# Changing a minibinder against the protein Q56419

The target was the protein with UniProt accession Q56419.

Target sequence: MEGRTLEEVQEEVFKRHGVLVPKKELEDLAKALEEAGLLLTEKVEARLKEEEEKLKRERPMRLAGLSYPEGEREARAFLEAFRASYPGEGEEARVLLMPHLEPSRVPEVYGAALAALEKTPPPERIYLVGVAHRPLKEKAAALPVPFQTPFGPALPDLPALQALDALLPFELFNTPLAFREEHSLELPLFFLKGRFPEARVLPLLVARRSPELGEALKVVLRDFPGLLVLAVDLSHVGPRFGDTPLTRTLAEEARRRDLGFLERLAEGEPEAALAFLGANPTRIDGVEVVASLLPLLRERKGKVLAHRLDLEAPTLSAVGAGTLVL

Starting binder sequence: SMEEKIRELAEKLAKLAQELAELAAQGEDPEELEKKMEEFIRVVLELYELTKEKNNPEAEYWLEQTIELVWEFLDAFREGNVEDAVEELMYIAEAAEWLAEALS

Structure prediction before any mutation:
Amino acid sequence: MEGRTLEEVQEEVFKRHGVLVPKKELEDLAKALEEAGLLLTEKVEARLKEEEEKLKRERPMRLAGLSYPEGEREARAFLEAFRASYPGEGEEARVLLMPHLEPSRVPEVYGAALAALEKTPPPERIYLVGVAHRPLKEKAAALPVPFQTPFGPALPDLPALQALDALLPFELFNTPLAFREEHSLELPLFFLKGRFPEARVLPLLVARRSPELGEALKVVLRDFPGLLVLAVDLSHVGPRFGDTPLTRTLAEEARRRDLGFLERLAEGEPEAALAFLGANPTRIDGVEVVASLLPLLRERKGKVLAHRLDLEAPTLSAVGAGTLVL
Amino acid sequence: SMEEKIRELAEKLAKLAQELAELAAQGEDPEELEKKMEEFIRVVLELYELTKEKNNPEAEYWLEQTIELVWEFLDAFREGNVEDAVEELMYIAEAAEWLAEALS
């Protein structure tokens, strides 16, 4: 490939994949980096260091006024509107699978989660397990600080977090910056804190399959009982996710794969759920979380309360979201 | 092997991302910066083509993360947000290193 022009590379990709990065945009980026670049690495590093120090004390709201209301009164009304968007009844959850997709795009799926929480006795603590969207230094991480919400701070369960850290072959508190903008914790937490204002939280991220995490959590849950929440989205299809443009057939297949996966989890067969995905390949956000937590999911039967495949029309892409109680 | 090819490309991508961030910080050689951008995009495009290979779940995860980060980088670039673009390059380098490690 040495000696090929940028234009030639772009044209080859356009011919193969229908995805094009215009040469002008690449040239404009190079110019912008040159014009600002003298200080950028040092400035970015200084900003990240400052943010990291802040995150050692608390995790502020990042999505207030964007994904949910900033004020407590408005936030309460928001929760009630979401609950109303799901006309069904929930069931008590010992394990709740819920999405982290933008709430306004899948309101009835979040409403189903609220319905499940209505049937669930207030837990002493919530094990909130999300998906890392930034690299972690280890397979999983936690951030043992208050997470701010419109309903007040969600306080960390420090004894449970320390017990978990002690059982892992790696340091659990390893990547504070990965939590800075992590919506897979913030969005579900809004709903959880709104319903369980007294519960403490273990905010956990999974980047890669960690069987050690699941085994350790099984032990910690015996001493520190609580609600386990898997904050995961389902199928990711289309060009935004490195796939072909969404068609009606691909959407139907994605929905079938999402439901097949959830139904096998609801039967208490998480290994079968993972094997089903292997035979029906698609990108599912929650695979690494489920694969890490197998000891906590085996033989737990439950029910799928809701599912939606949310179409992103501008990108010809879609994301699946579901609510499952075990 | 396909895994060896992906590993080599991931290592190359991580190095290119770091070099782009350093060249941007220096601000002295626009022709070298443009050449590195072309090479970076070629490697990204080759890795994008390989997203259909599902032979190693850990490597597939980091490949998917790398692709998503590249789109975030391009979005930042299109918005003219150079600081965010540099930050995304640093994350891309880290993700590509994890991809290469998963294939070792």

All structures and outcomes here were computed by a predictive model rather than measured, so real binding may differ.

Trial 1. The starting design, the first reference, received Y48H + T51D + Q65M + E88L + W98F. It had no reliably modelled position on the target, so the old residues' contacts were unknown. Carrying these changes, the binder was predicted to attach far more firmly, and it became the reference. Met65 in binder helix 3 lay against target His133, Arg134 and Pro135, and His48 in helix 2 met target Gly242. The binder's Leu88 and Phe98 only grazed the target, and its Asp51 made no lasting contact. The flexible, nonpolar methionine may have helped seat the binder, but no change was tested alone.

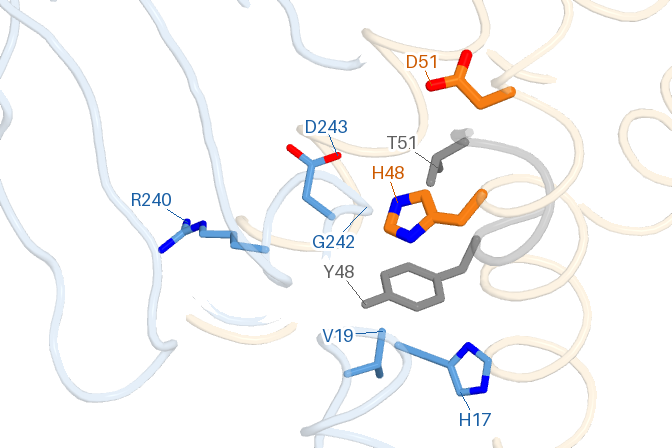
Y48H and T51D near target His17, Val19, Gly242 and Asp243, with old side chains gray, new ones orange and target residues blue. The close-ups each come from a single predicted structure, whose polar contacts are dashed; the text counts only contacts that most of the models share.

Trial 2. I41F + W71Y replaced Ile41 in binder helix 2, which touched target Val21, and Trp71 in helix 3, which rested on target Arg240. As for this pair, the binder ended up binding better in the prediction, and both changes were kept. Phe41 reached target Leu26 and Leu29, while Tyr71 touched target Val19 as well as Arg240. The larger side chain at position 41 plausibly filled out the contact with these helical leucines, though either change could have contributed.

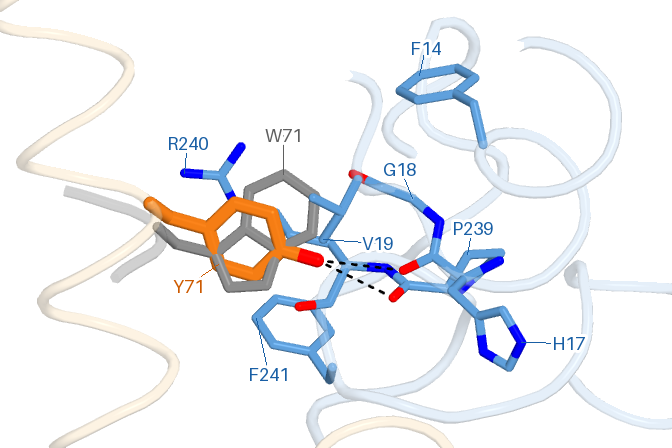
W71Y beside target Val19, Pro239 and Arg240.

Trial 3. E53R reversed the charge of a binder loop residue that had no stable contact with the target. The change appeared to have no effect on predicted binding and was dropped. Arg53 formed a salt bridge with target Asp243, but the bridge between binder Glu83 and target Arg47 disappeared. An exposed ion pair may add little, since water already stabilizes both charges.

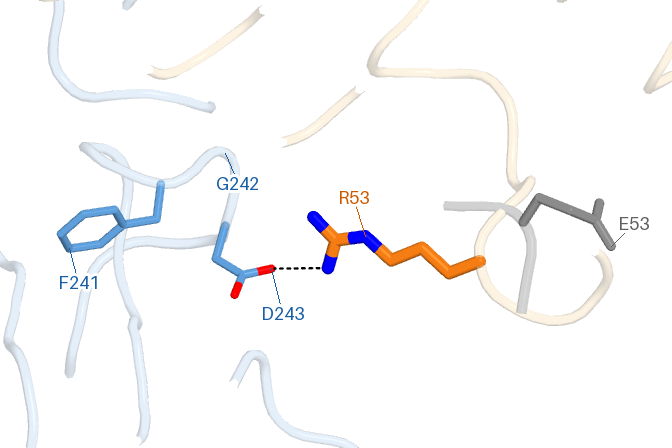
E53R near target Phe241, Gly242 and Asp243.

Trial 4. H48Y + E60D altered binder His48, which now only brushed target His17, Val19, Pro239 and Gly242, and Glu60 in helix 3, which had no steady partner. The pair left the binder's predicted hold about as it was in the reference, and neither was kept. Tyr48 settled against target Val13, His17, Val19 and Gly242 and hydrogen-bonded to the Pro239 backbone, while binder Asp60 stayed unengaged. Losses elsewhere, including the contact of binder Met65 with target Arg134, may have offset the closer fit.

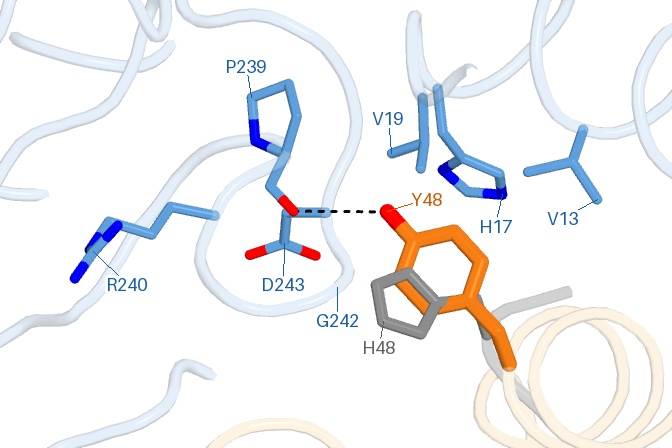
H48Y among target Val13, His17, Val19, Pro239 and Gly242.

Trial 5. E34K + M37L + F98R came next. In binder helix 2, Glu34 sat near the similarly charged target Glu27, and Met37 touched target Leu29 and Leu33. Phe98 in helix 4 skimmed target Pro135 and Leu136. Given these changes, the binder was expected to bind better, and it became the reference. Lys34 formed a salt bridge with target Glu27, Leu37 lay on target Leu29 and Ala30, and Arg98 hydrogen-bonded to the backbone of target Leu136. Turning repulsion into attraction was a plausible benefit, though it was not isolated, and the new positive charges also lay near target Lys23 and Arg208.

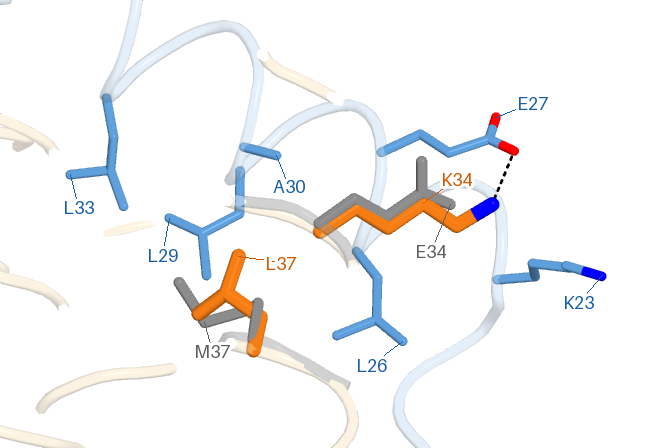
M37L and E34K facing target Lys23, Glu27, Leu29, Ala30 and Leu33.

Trial 6. F41I restored the binder's original isoleucine where Phe41 had been pressing on target Val21 and Leu26. With F41I, the modelled complex seemed more loosely bound, so phenylalanine stayed. Ile41 still touched both residues and also target Leu6, but binder Phe77 and Arg78 lost contact with target Glu25. This single change suggested that the broad aromatic ring filled the hydrophobic site better than a smaller, branched side chain.

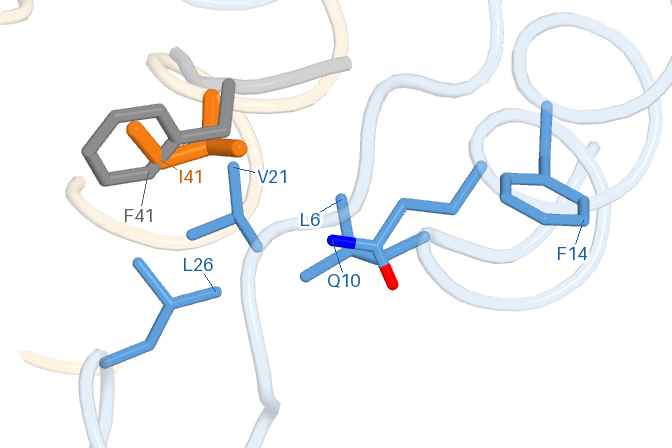
F41I among target Leu6, Phe14, Val21 and Leu26.

Trial 7. Y61F removed the hydroxyl from a ring in binder helix 3 that rested on target Ala207 and Arg208. Carrying Y61F, the binder was predicted to attach with about equal firmness, and the reference stood. Phe61 kept the same partners, which suggested that the ring supplied most of this contact.

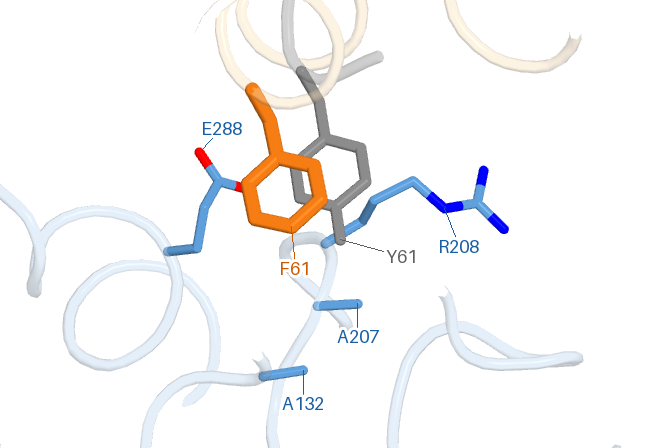
Y61F beside target Ala207 and Arg208.

Trial 8. A25G + H48Y changed binder Ala25, a loop residue in light contact with target Gly37, Leu38 and Thr41, and binder His48, which touched target Gly242 and hydrogen-bonded to its backbone. As for these changes, the binder ended up with slightly better predicted binding, and both were carried forward. Gly25 made backbone-to-backbone hydrogen bonds with target Leu33 and Leu39. Tyr48 met target His17, Val19 and Gly242 and bonded to the Pro239 backbone. Since H48Y had brought no gain alongside E60D, glycine may have helped by letting the backbones approach, but it was never tried alone.

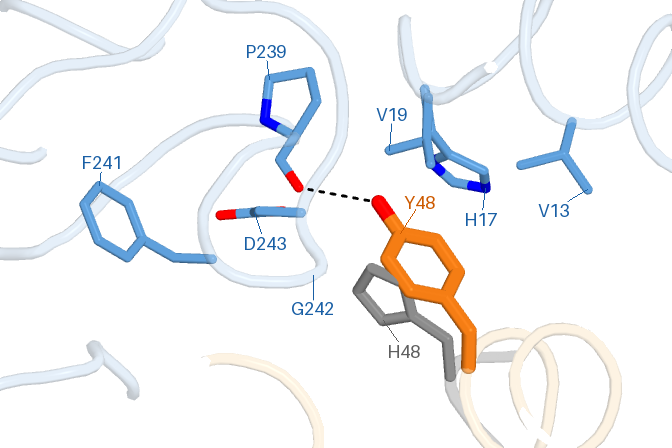
H48Y near target His17, Val19, Pro239 and Gly242.

Trial 9. E83L replaced a glutamate in binder helix 4 that touched target Leu40, Lys43 and Val44 and formed salt bridges with Lys43 and Arg47. The change appeared to improve predicted binding slightly and was kept. Leu83 gave up the bridges but nestled against all those residues, and binder Ala24 gained contact with target Leu40. Nonpolar packing probably made up for the lost charge pairs, with little to spare.

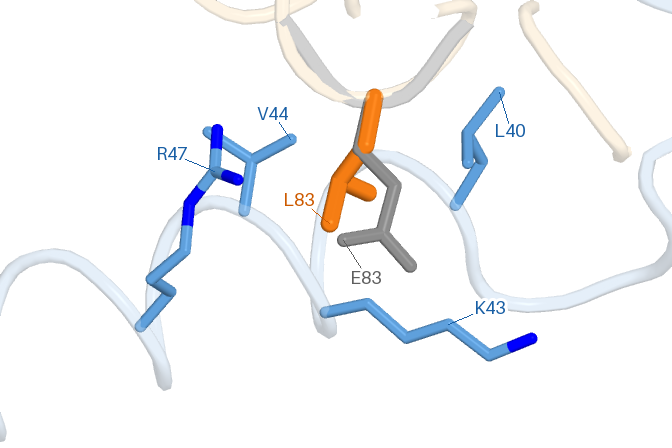
E83L facing target Leu40, Lys43, Val44 and Arg47.

Trial 10. L74M altered a residue in binder helix 3 that leaned on target Val21. It left the computed hold on the target much as it was, so the reference kept leucine. Met74 touched the same valine, suggesting that either nonpolar side chain could serve.

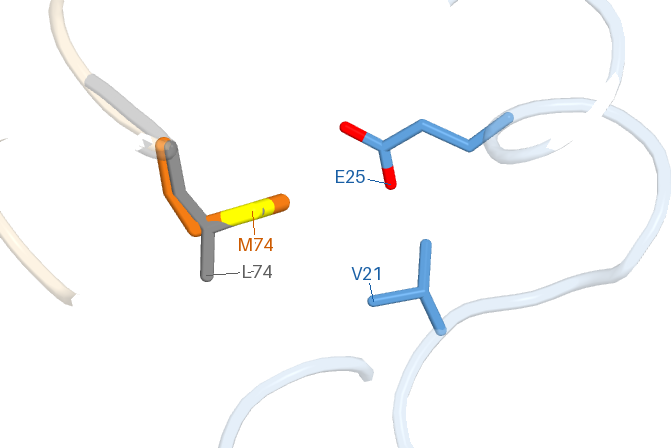
L74M near target Val21 and Glu25.

Trial 11. N55D + Y71W + L83E involved separate parts of the binder. Its loop residue Asn55 had no regular partner, Tyr71 touched target Val19, Pro239 and Arg240 and bonded to the Pro239 backbone, and Leu83 covered target Leu40, Lys43, Val44 and Arg47. Given this set, the binder was expected to bind no differently, and the set was discarded. Trp71 added contact with target Thr315 and a hydrogen bond to the Arg240 backbone, Glu83 regained its salt bridges, and Asp55 remained free. Small opposing effects may have cancelled.

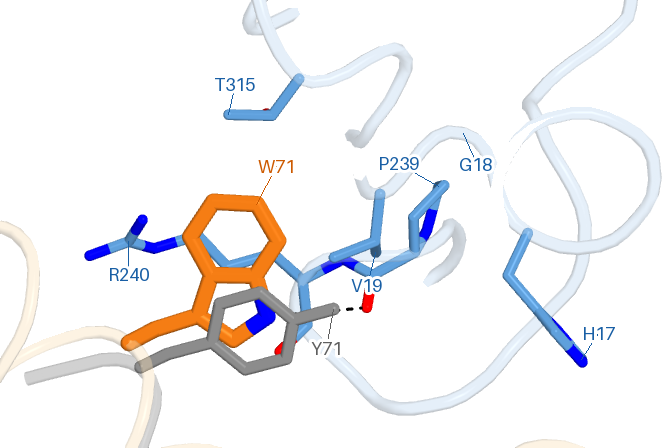
Y71W among target Val19, Pro239, Arg240 and Thr315.

Trial 12. S104D placed an acidic side chain at the binder's C-terminus, where serine had no persistent target contact. With S104D, the modelled complex seemed just as tightly bound, and serine was retained. Asp104 found no partner either, probably because it lay too far from the target.

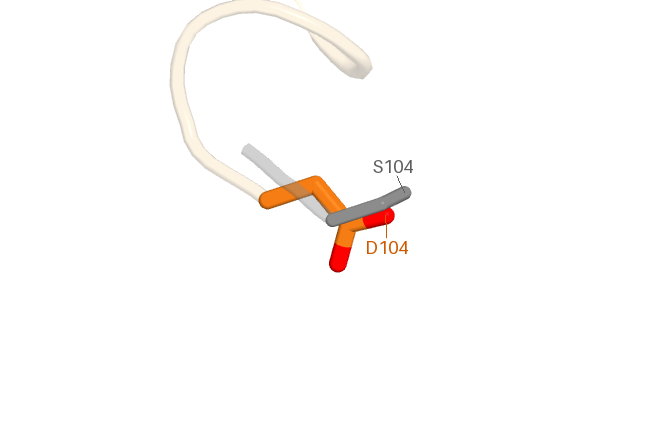
S104D, with no target residue close enough to be drawn.

Trial 13. E64Q + L83E + S104D neutralized Glu64 in binder helix 3, which formed a salt bridge with target Arg283. It also replaced Leu83, on the target patch around Val44, and the unengaged Ser104. Carrying these changes, the binder was predicted to attach about as firmly as the reference, which stayed in place. Gln64 hydrogen-bonded to target Arg283, Glu83 paired with target Lys43 and Arg47, and Asp104 remained unengaged. The hydrogen bond may have stood in for the salt bridge, and any preference for leucine at position 83 again looked small.

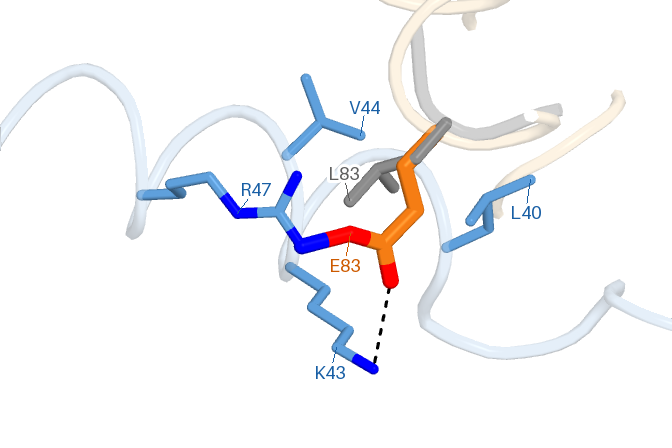
L83E beside target Leu40, Lys43, Val44 and Arg47.

Trial 14. R42L + Y71H replaced Arg42 in binder helix 2, which just reached target Leu6, and Tyr71, which lay on target Val19, Pro239 and Arg240. As for this pair, the binder ended up binding slightly better in the model, and both changes were kept. Leu42 fitted against target Leu6 and Val9. His71 preserved the hydrogen bond to the target Pro239 backbone and the contact with Arg240, while binder Glu49 switched its salt bridge from target Arg16 to Arg4. Leucine plausibly suited the nonpolar helix face better than arginine, although the changes were not separated.

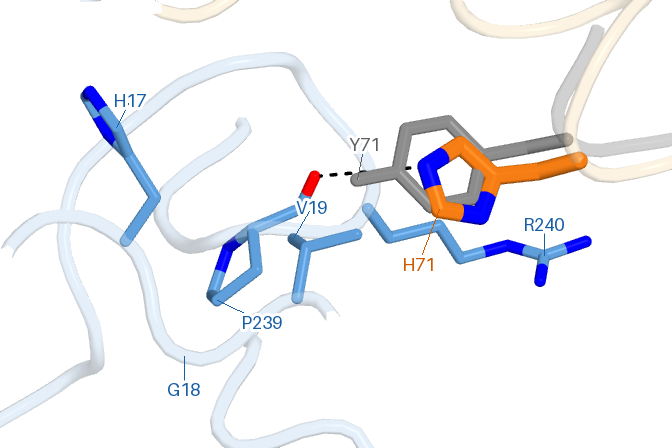
Y71H near target Val19, Pro239 and Arg240.

The design from trial 14 was the best overall, with a confidently modelled interface and far better predicted binding than the start. It carried A25G + E34K + M37L + I41F + R42L + T51D + Q65M + W71H + E83L + E88L + W98R, with position 48 back at tyrosine.

Final binder sequence: SMEEKIRELAEKLAKLAQELAELAGQGEDPEELKKKLEEFFLVVLELYELDKEKNNPEAEYWLEMTIELVHEFLDAFREGNVLDAVELLMYIAEAAERLAEALS

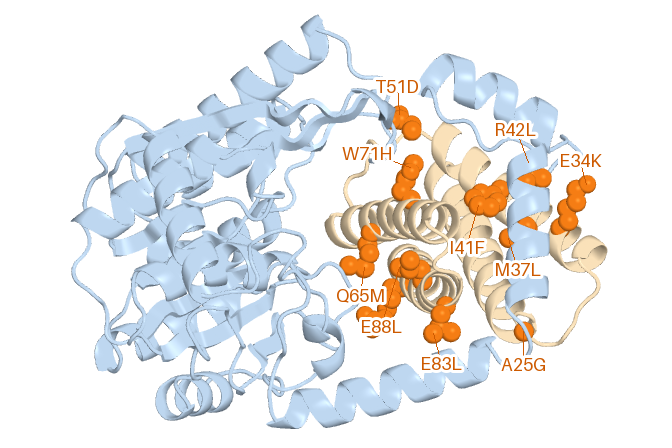
The whole final complex, with the target pale blue, the binder pale orange and side chains that differ from the start as orange spheres.

The predictions favored a nonpolar face on binder helix 2, with Leu37, Phe41 and Leu42 covering target Leu6, Val9, Val21, Leu26 and Leu29. The aromatic ring at position 41 had the clearest individual support, while leucine at 83, against target Val44, had a slight edge over glutamate. Other features were favored only in combination: binder Gly25 against the target Leu39 backbone, Lys34 opposite target Glu27, Met65 on target His133 to Pro135, and Arg98 at the target Leu136 backbone.

Rings able to donate a hydrogen bond at binder positions 48 and 71 suited the backbone of target Pro239, whereas either tyrosine or phenylalanine served at 61. Acidic binder residues at 68, 72, 75 and 87 met target arginines in the final model, though they were never varied. The predictions argued against shrinking Phe41 to isoleucine and, less directly, against a negative charge facing target Glu27. They offered no reward for the charge changes at binder positions 53 and 104, even where a new salt bridge formed.